# Mutating a minibinder against a DUF4288 domain-containing protein

The target is a bacterial DUF4288 domain-containing protein.

Target sequence: MWIFTNKGFLSIVEDRNDPERLLVRARYEGDIERHFGGAVEVLELEDSDYRFRAFLPREEVRTAIDRELSSLDYGNFKNSFDCDNVSLSKAVREERHDALFRVWSTMVESQEAVRRP

Starting binder: GVLDAIRQVLERLAARDGHTTGPYEVSVFVNARDADGRLRDVRAYLVLSRRTGKLNVAWLDARTARLVRMTPAQKEDAGREVLAILRAMQ

A model of the two together, with the target as the first chain:
Amino acid sequence: MWIFTNKGFLSIVEDRNDPERLLVRARYEGDIERHFGGAVEVLELEDSDYRFRAFLPREEVRTAIDRELSSLDYGNFKNSFDCDNVSLSKAVREERHDALFRVWSTMVESQEAVRRP
Amino acid sequence: GVLDAIRQVLERLAARDGHTTGPYEVSVFVNARDADGRLRDVRAYLVLSRRTGKLNVAWLDARTARLVRMTPAQKEDAGREVLAILRAMQ
Repeated sequence: MWIFTNKGFLSIVEDRNDPERLLVRARYEGDIERHFGGAVEVLELEDSDYRFRAFLPREEVRTAIDRELSSLDYGNFKNSFDCDNVSLSKAVREERHDALFRVWSTMVESQEAVRRP
Repeated sequence: GVLDAIRQVLERLAARDGHTTGPYEVSVFVNARDADGRLRDVRAYLVLSRRTGKLNVAWLDARTARLVRMTPAQKEDAGREVLAILRAMQ
């Protein structure tokens, strides 16, 4: 599962070795902690596709996602990222906003490709 | 060393399994001593980058998934057991 929130981007997959845990993965420092709190143990893996990873109880991940849904108060997701992450540098916020726009553009292109033979 | 041998076995396993995208990830469970000398059930979380060949290893408590403090010598001993298990999987 890929989840984009105004706190960041998470990849969430099963832990093949424990059905009561999930493997939460992120590309950016802080994205996991912004969802789960600063006490979470985050692994950093150099030169990996997802540099940051945490094995978290399934219930803890469910609770964090429910909190994101319950607190959702924006009409434009990409603009909400800029407003809610002012602690990040302007350059980082701009790059991350531009990346989100590229995701949106990619999915528009995919939609058009499916409609055309 | 032991980590390079692990990397080489993981490269062969990834190729055998037809793994073509993203890192190759394996967990191997061993008993190992922590820095306090206590025998622990340890999960060696192995992540091989197929793009760069970089091997990352995290030594986790098998029950809690928290990092286990281990000395370099303890990691090497546990790594030899990990290597033996991986070789048996080929």

The structures and binding outcomes here are all computed, not measured.

## L60V, A62Y, T64Y

Binder Leu60 packs against target Leu43 and Phe55; in the binder's loop, Ala62 has no steady partner and Thr64 grazes target Arg21. Is this variant an upgrade or a downgrade?

Prediction: A downgrade. Tyr62 reaches target Asn17, Asp18 and Arg21, but the shorter Val60 loses Phe55, which may outweigh that gain.

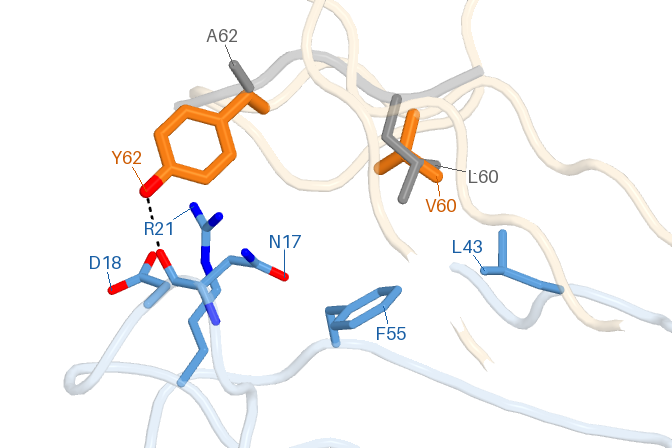
L60V and A62Y near target Asn17, Arg21, Leu43 and Phe55, with old side chains gray, new ones orange and target residues blue. Dashes in these pictures mark polar contacts in a single prediction; only those that persist from model to model count as bonds in the text.

## R63A, L67R

Binder Arg63's backbone hydrogen-bonds to target Arg21, while Leu67 rests on target Glu41 and Leu43. Could these mutations boost binding?

Prediction: Yes, they likely do, and this becomes the running best. Ala63 keeps the backbone bond. Arg67 retains the packing, adding a salt bridge to target Glu41 and a hydrogen bond to the target's Val42 backbone. Either mutation could be responsible.

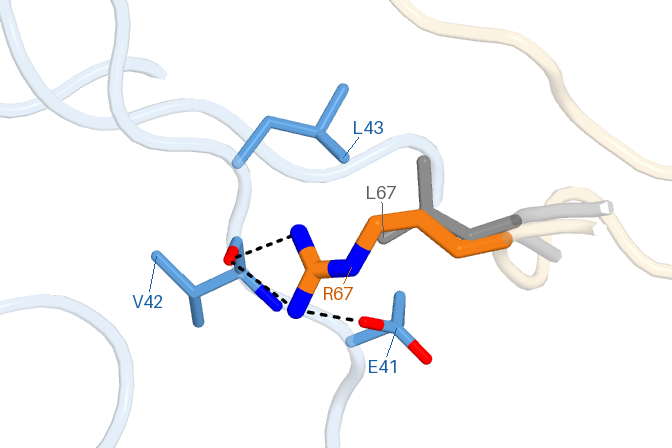
L67R beside target Glu41, Val42 and Leu43.

## R43Y, K54N

Binder Arg43 pairs with target Asp15, hydrogen-bonds to Asn17 and touches Phe55; binder Lys54 lies against target Asp47. Does the variant gain or lose affinity?

Prediction: It loses affinity. Asn54 adds a bond to the target's Glu46 backbone, but Tyr43 hardly meets the target, and its lost polar contacts may be the cost.

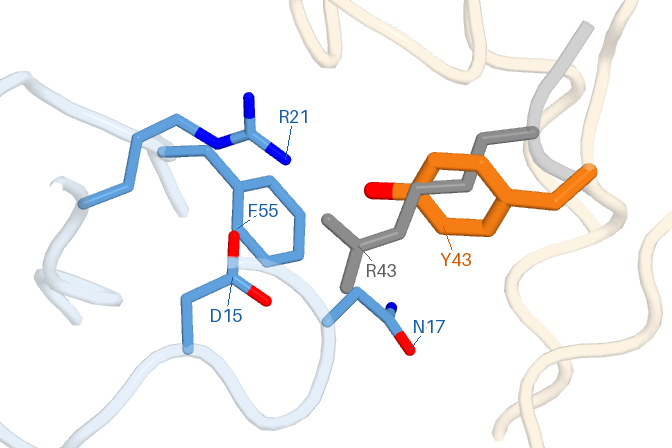
R43Y beside target Asp15, Asn17, Arg21 and Phe55.

## K54N

Now only binder Lys54, against target Asp47, changes. What would you expect this to do to binding strength?

Prediction: Probably nothing. Asn54 again bonds to the target's Glu46 backbone, with no net benefit. That points to R43Y as the previous variant's liability.

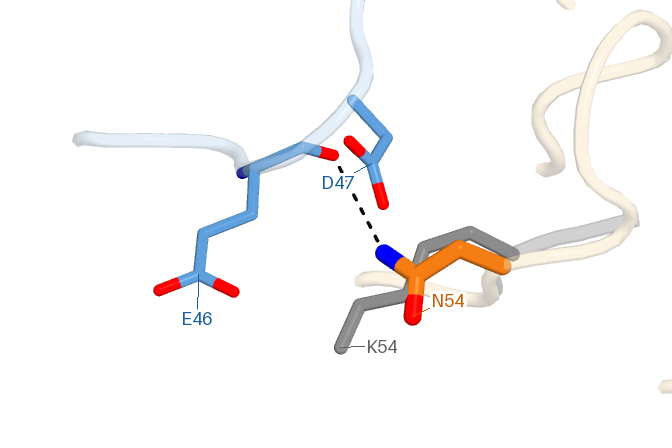
K54N beside target Glu46 and Asp47.

## E25I, R43F, T64I

Binder Glu25 and Arg43 form salt bridges with target Arg53 and Asp15, respectively; Thr64 skims target Arg21. How should complex formation respond?

Prediction: It is strongly disfavored, and no reliable binding pose emerges. Trading two charged partners for hydrophobic residues plausibly leaves the target's charges unsatisfied.

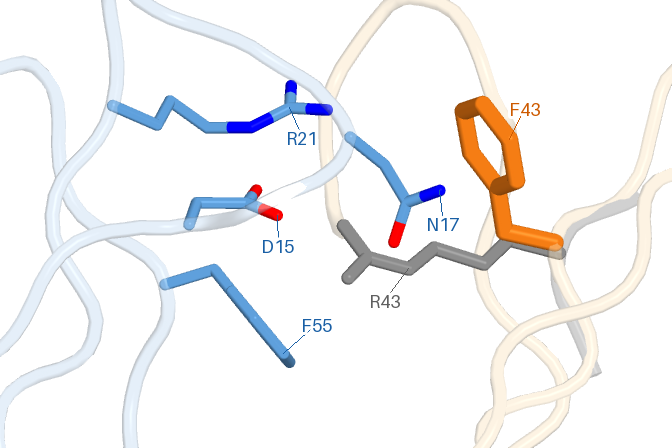
R43F, laid onto the earlier design's pose, near target Asp15, Asn17, Arg21 and Phe55.

## E25D, N56K

Binder Glu25 pairs with target Arg53, while Asn56 touches target Leu45 and hydrogen-bonds to Glu46's backbone. What is the effect on binding?

Prediction: Negative. Asp25 keeps the bridge, but Lys56 loses the hydrogen bond. That loss or aspartate's shorter reach could be to blame.

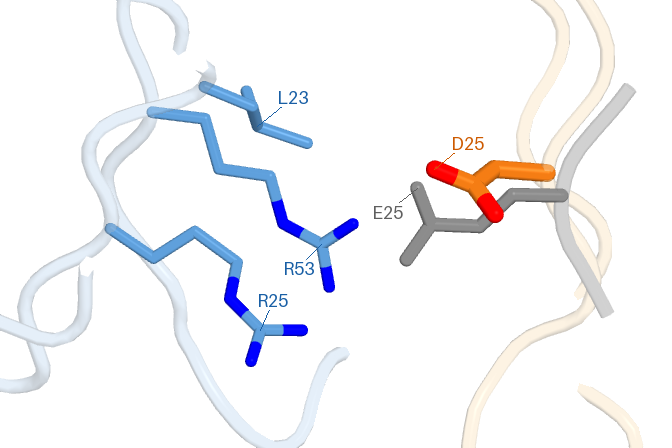
E25D beside target Leu23, Arg25 and Arg53.

## R43E, A63G, R67S

Binder Arg43 and Arg67 pair with target Asp15 and Glu41, and Ala63's backbone bonds to target Arg21. Upgrade or downgrade?

Prediction: A large downgrade. Glu43 pairs with target Arg21 instead, Gly63 loses its backbone bond, and Ser67 hydrogen-bonds to target Glu41 but leaves Leu43. The losses probably compound.

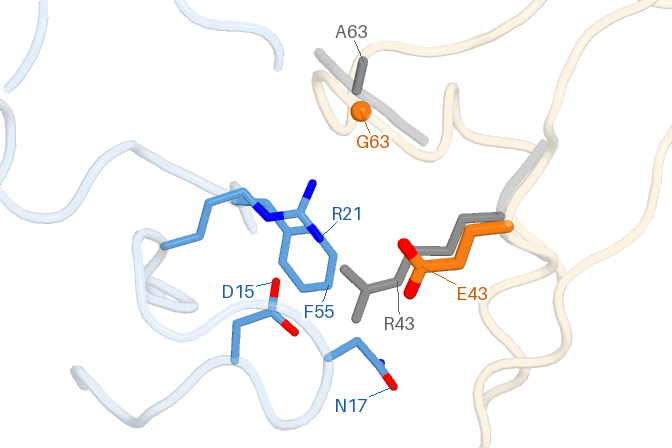
R43E and A63G near target Asp15, Asn17, Arg21 and Phe55.

## P23D

Pro23, in a binder loop, rests on target Asp49. Could aspartate here boost binding?

Prediction: Yes, it likely does, and it joins the running best. Asp23 touches target Ser48, bonds to Asp49's backbone and forms a salt bridge with Arg53. These gains apparently outweigh repulsion from target Asp49.

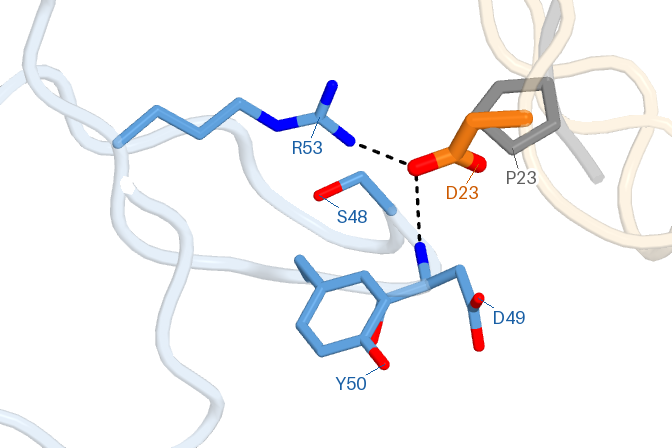
P23D beside target Ser48, Asp49, Tyr50 and Arg53.

## A14R, S27D, K54R

Ala14, in the binder's helix, has no steady target contact; on its strands, Ser27 brushes target Asn17 and Lys54 meets target Asp47. Is affinity gained or lost?

Prediction: It is gained, and all three mutations carry forward. Asp27 hydrogen-bonds to target Asn17, while binder Arg43 gives up its own bond there. Arg54 spans target Glu46 and Asp47, and Arg14 has no partner. The new bond may help, but no mutation is isolated.

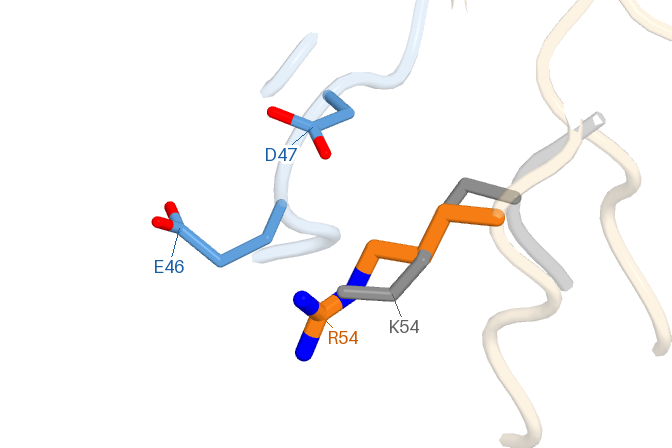
K54R beside target Glu46 and Asp47.

## D23M

Binder Asp23 bonds to target Asp49 and Arg53. What might methionine do to binding strength?

Prediction: Probably weaken it. Met23 still packs on target Ser48 and Asp49, but without the hydrogen bonds or salt bridge, suggesting that bulk cannot replace polar contacts here.

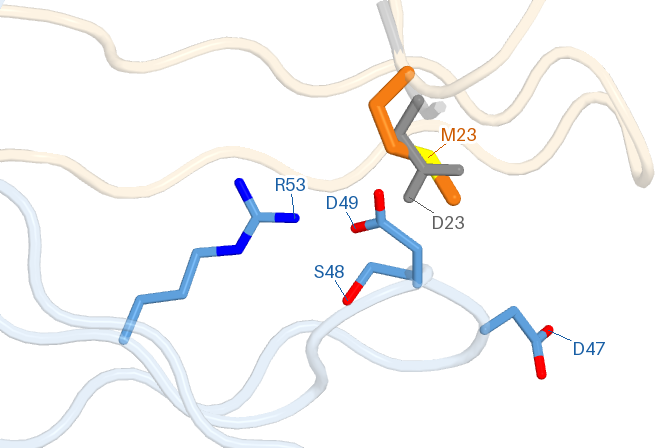
D23M beside target Asp47, Ser48, Asp49 and Arg53.

## R43Y

Binder Arg43 still pairs with target Asp15 and touches Asn17 and Phe55, close to the like-charged target Arg21. How does tyrosine now affect complex formation?

Prediction: It is essentially unaffected, although Tyr43 makes only glancing contact. Perhaps arginine matters less now that binder Asp27 holds target Asn17.

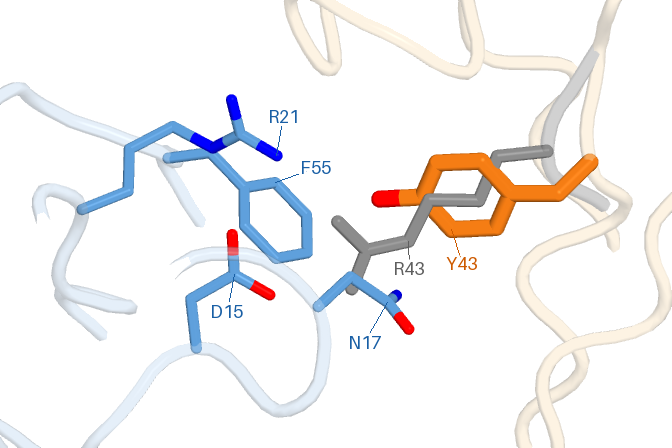
R43Y among target Asp15, Asn17, Arg21 and Phe55.

## E25D, A62E

Binder Glu25 now bridges target Arg25 and Arg53, while Ala62 grazes target Arg21. What happens to binding?

Prediction: Negative. Glu62 gains a backbone bond to target Arg21, but Asp25 trades both salt bridges for one with target Arg16. Both E25D variants fare worse, hinting that glutamate's length matters, though neither tests it alone.

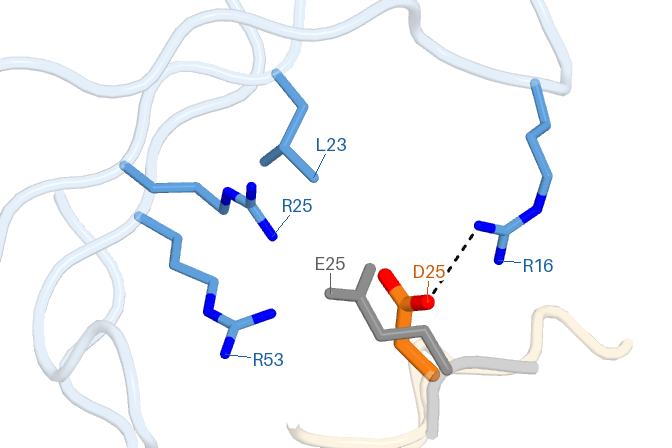
E25D beside target Arg16, Leu23, Arg25 and Arg53.

## R67Q

Binder Arg67 pairs with target Glu41, bonds to Val42's backbone and packs on Leu43. Is glutamine an upgrade or a downgrade?

Prediction: Neither; a sideways move. Gln67 drops the salt bridge and the Val42 bond but keeps its packing and backbone bond to target Glu41, so the charge seems dispensable.

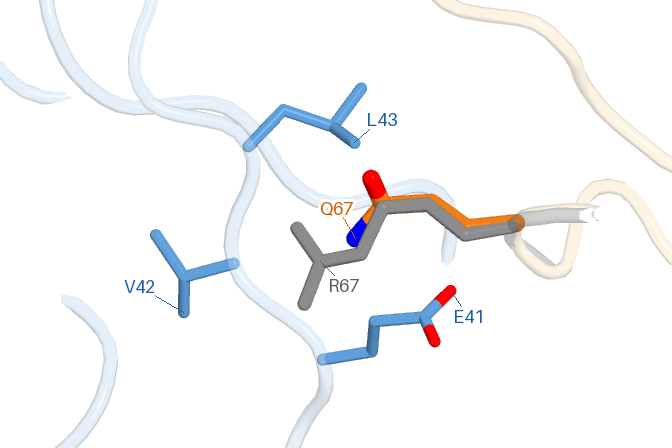
R67Q beside target Glu41, Val42 and Leu43.

## D23L, F29S

Binder Asp23 engages target Ser48, Asp49 and Arg53, and Phe29 lies against target Asn17. Could this pair boost binding?

Prediction: No, it likely reduces binding sharply. Leu23 only touches target Asp49, Ser29 loses contact, and binder Asp27 no longer bonds to target Asn17. Loosening two separate sites may explain the size of the drop.

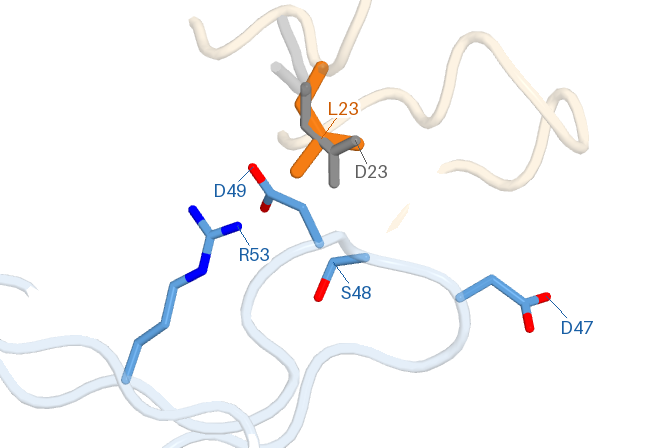
D23L beside target Asp47, Ser48, Asp49 and Arg53.

## A65K

Ala65, in a binder loop, sits against target Arg21 and Phe55. Does lysine gain or lose affinity?

Prediction: It loses affinity. Lys65 finds a salt bridge with target Asp18 but brings positive charge near target Arg21. Repulsion or crowding may outweigh the bridge.

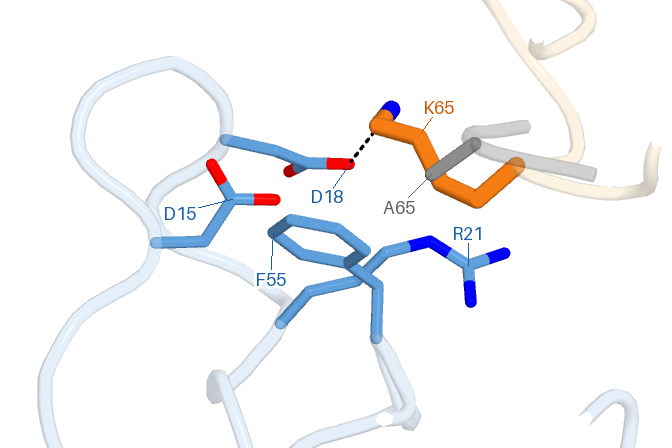
A65K beside target Asp15, Asp18, Arg21 and Phe55.

## R54H

Binder Arg54 lies along target Glu46 and Asp47. What would histidine do to binding strength?

Prediction: Probably nothing. His54 covers the same residues. Together with K54N, this suggests a tolerant position that needs no positive charge.

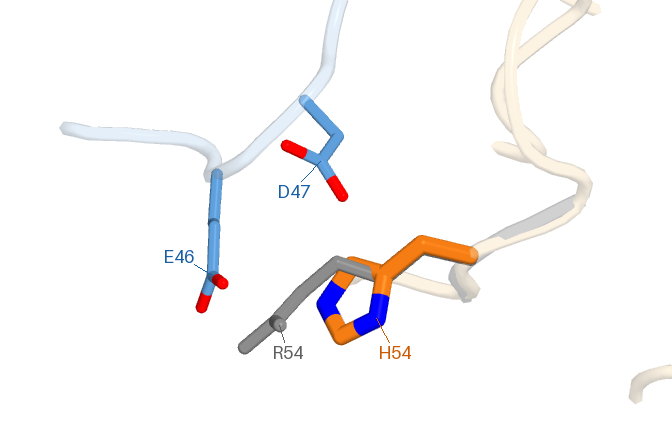
R54H beside target Glu46 and Asp47.

## R43E, N56E, A63D

Binder Arg43 pairs with target Asp15, Asn56 bonds to the target's Glu46 backbone, and Ala63's backbone bonds to target Arg21. What is the outcome for complex formation?

Prediction: It is strongly disfavored. Asp63 keeps its bond, but Glu43 exchanges the salt bridge for a hydrogen bond to target Asn17. Glu56 makes backbone bonds yet sits near target Asp47's like charge. Adding acids to an acid-rich surface probably hurts.

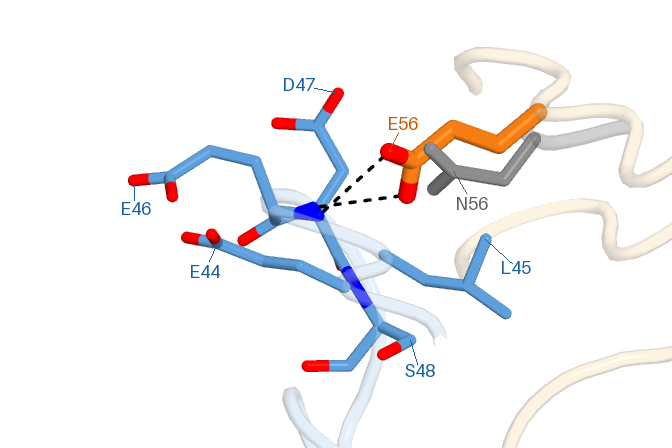
N56E beside target Glu44, Leu45, Glu46, Asp47 and Ser48.

## L60N

Binder Leu60 packs against target Leu43 and Phe55. What is asparagine's effect on binding?

Prediction: Negative. Asn60 loses target Phe55 and scarcely reaches Leu43. As the earlier valine variant hinted, this hydrophobic patch seems to need a sizeable nonpolar partner.

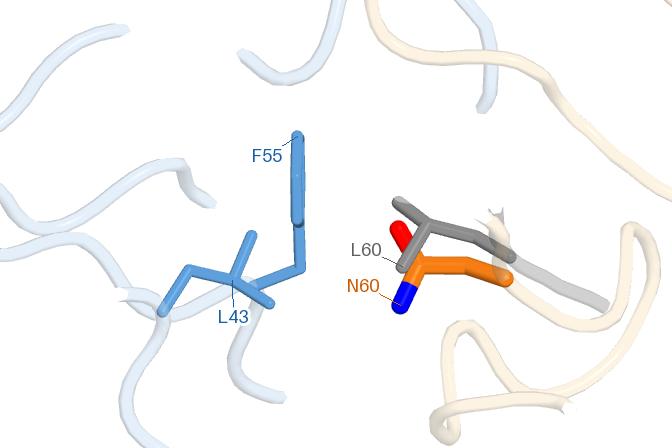
L60N beside target Leu43 and Phe55.

## V26F, D41Y

On the binder's strands, Val26 brushes target Arg16 and Asp41 has no steady partner. Upgrade or downgrade?

Prediction: Neither. Phe26 and Tyr41 add no contacts, presumably because both lie outside the main interface.

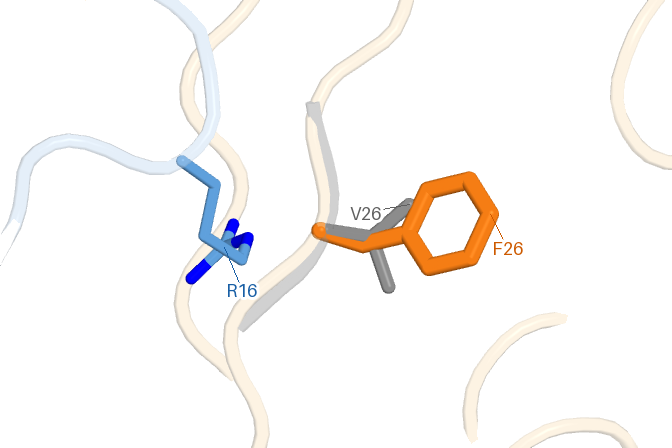
V26F near target Arg16.

## The final design

The overall best carries A14R, P23D, S27D, K54R, R63A and L67R. It is predicted to bind far better than the starting binder, with a confidently modelled interface.

Final sequence: GVLDAIRQVLERLRARDGHTTGDYEVDVFVNARDADGRLRDVRAYLVLSRRTGRLNVAWLDAATARRVRMTPAQKEDAGREVLAILRAMQ

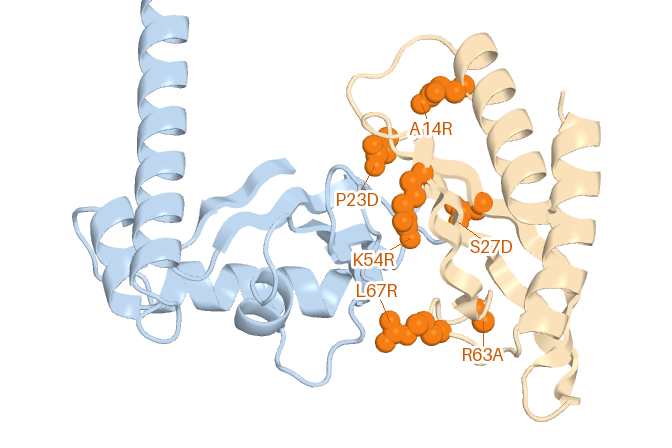
The final complex, with the target pale blue, the binder pale orange and mutated side chains as orange spheres.

## What this target wants

The predictions favor a binder sheet that combines hydrophobic packing with well-placed polar groups. Leucine at binder position 60 covers target Leu43 and Phe55, supported by Tyr45 on Phe55 and a small Ala65. Aspartate at 23 and probably glutamate at 25 suit target Arg53 and its surroundings.

Binder Asp27 and Phe29 hold target Asn17, and binder Asn56 bonds to the target's Glu46 backbone, though none is tested alone. Position 43 accepts arginine or, in the later design, tyrosine. Position 67 takes a long side chain, charged or neutral, over target Glu41 and Leu43, and position 54 tolerates several polar residues.

The predictions disfavor hydrophobic residues at binder position 23, asparagine at 60 and lysine at 65. Variants that shorten Glu25 or put glutamate at 43 or a charge at 56 also fare worse, always alongside other mutations.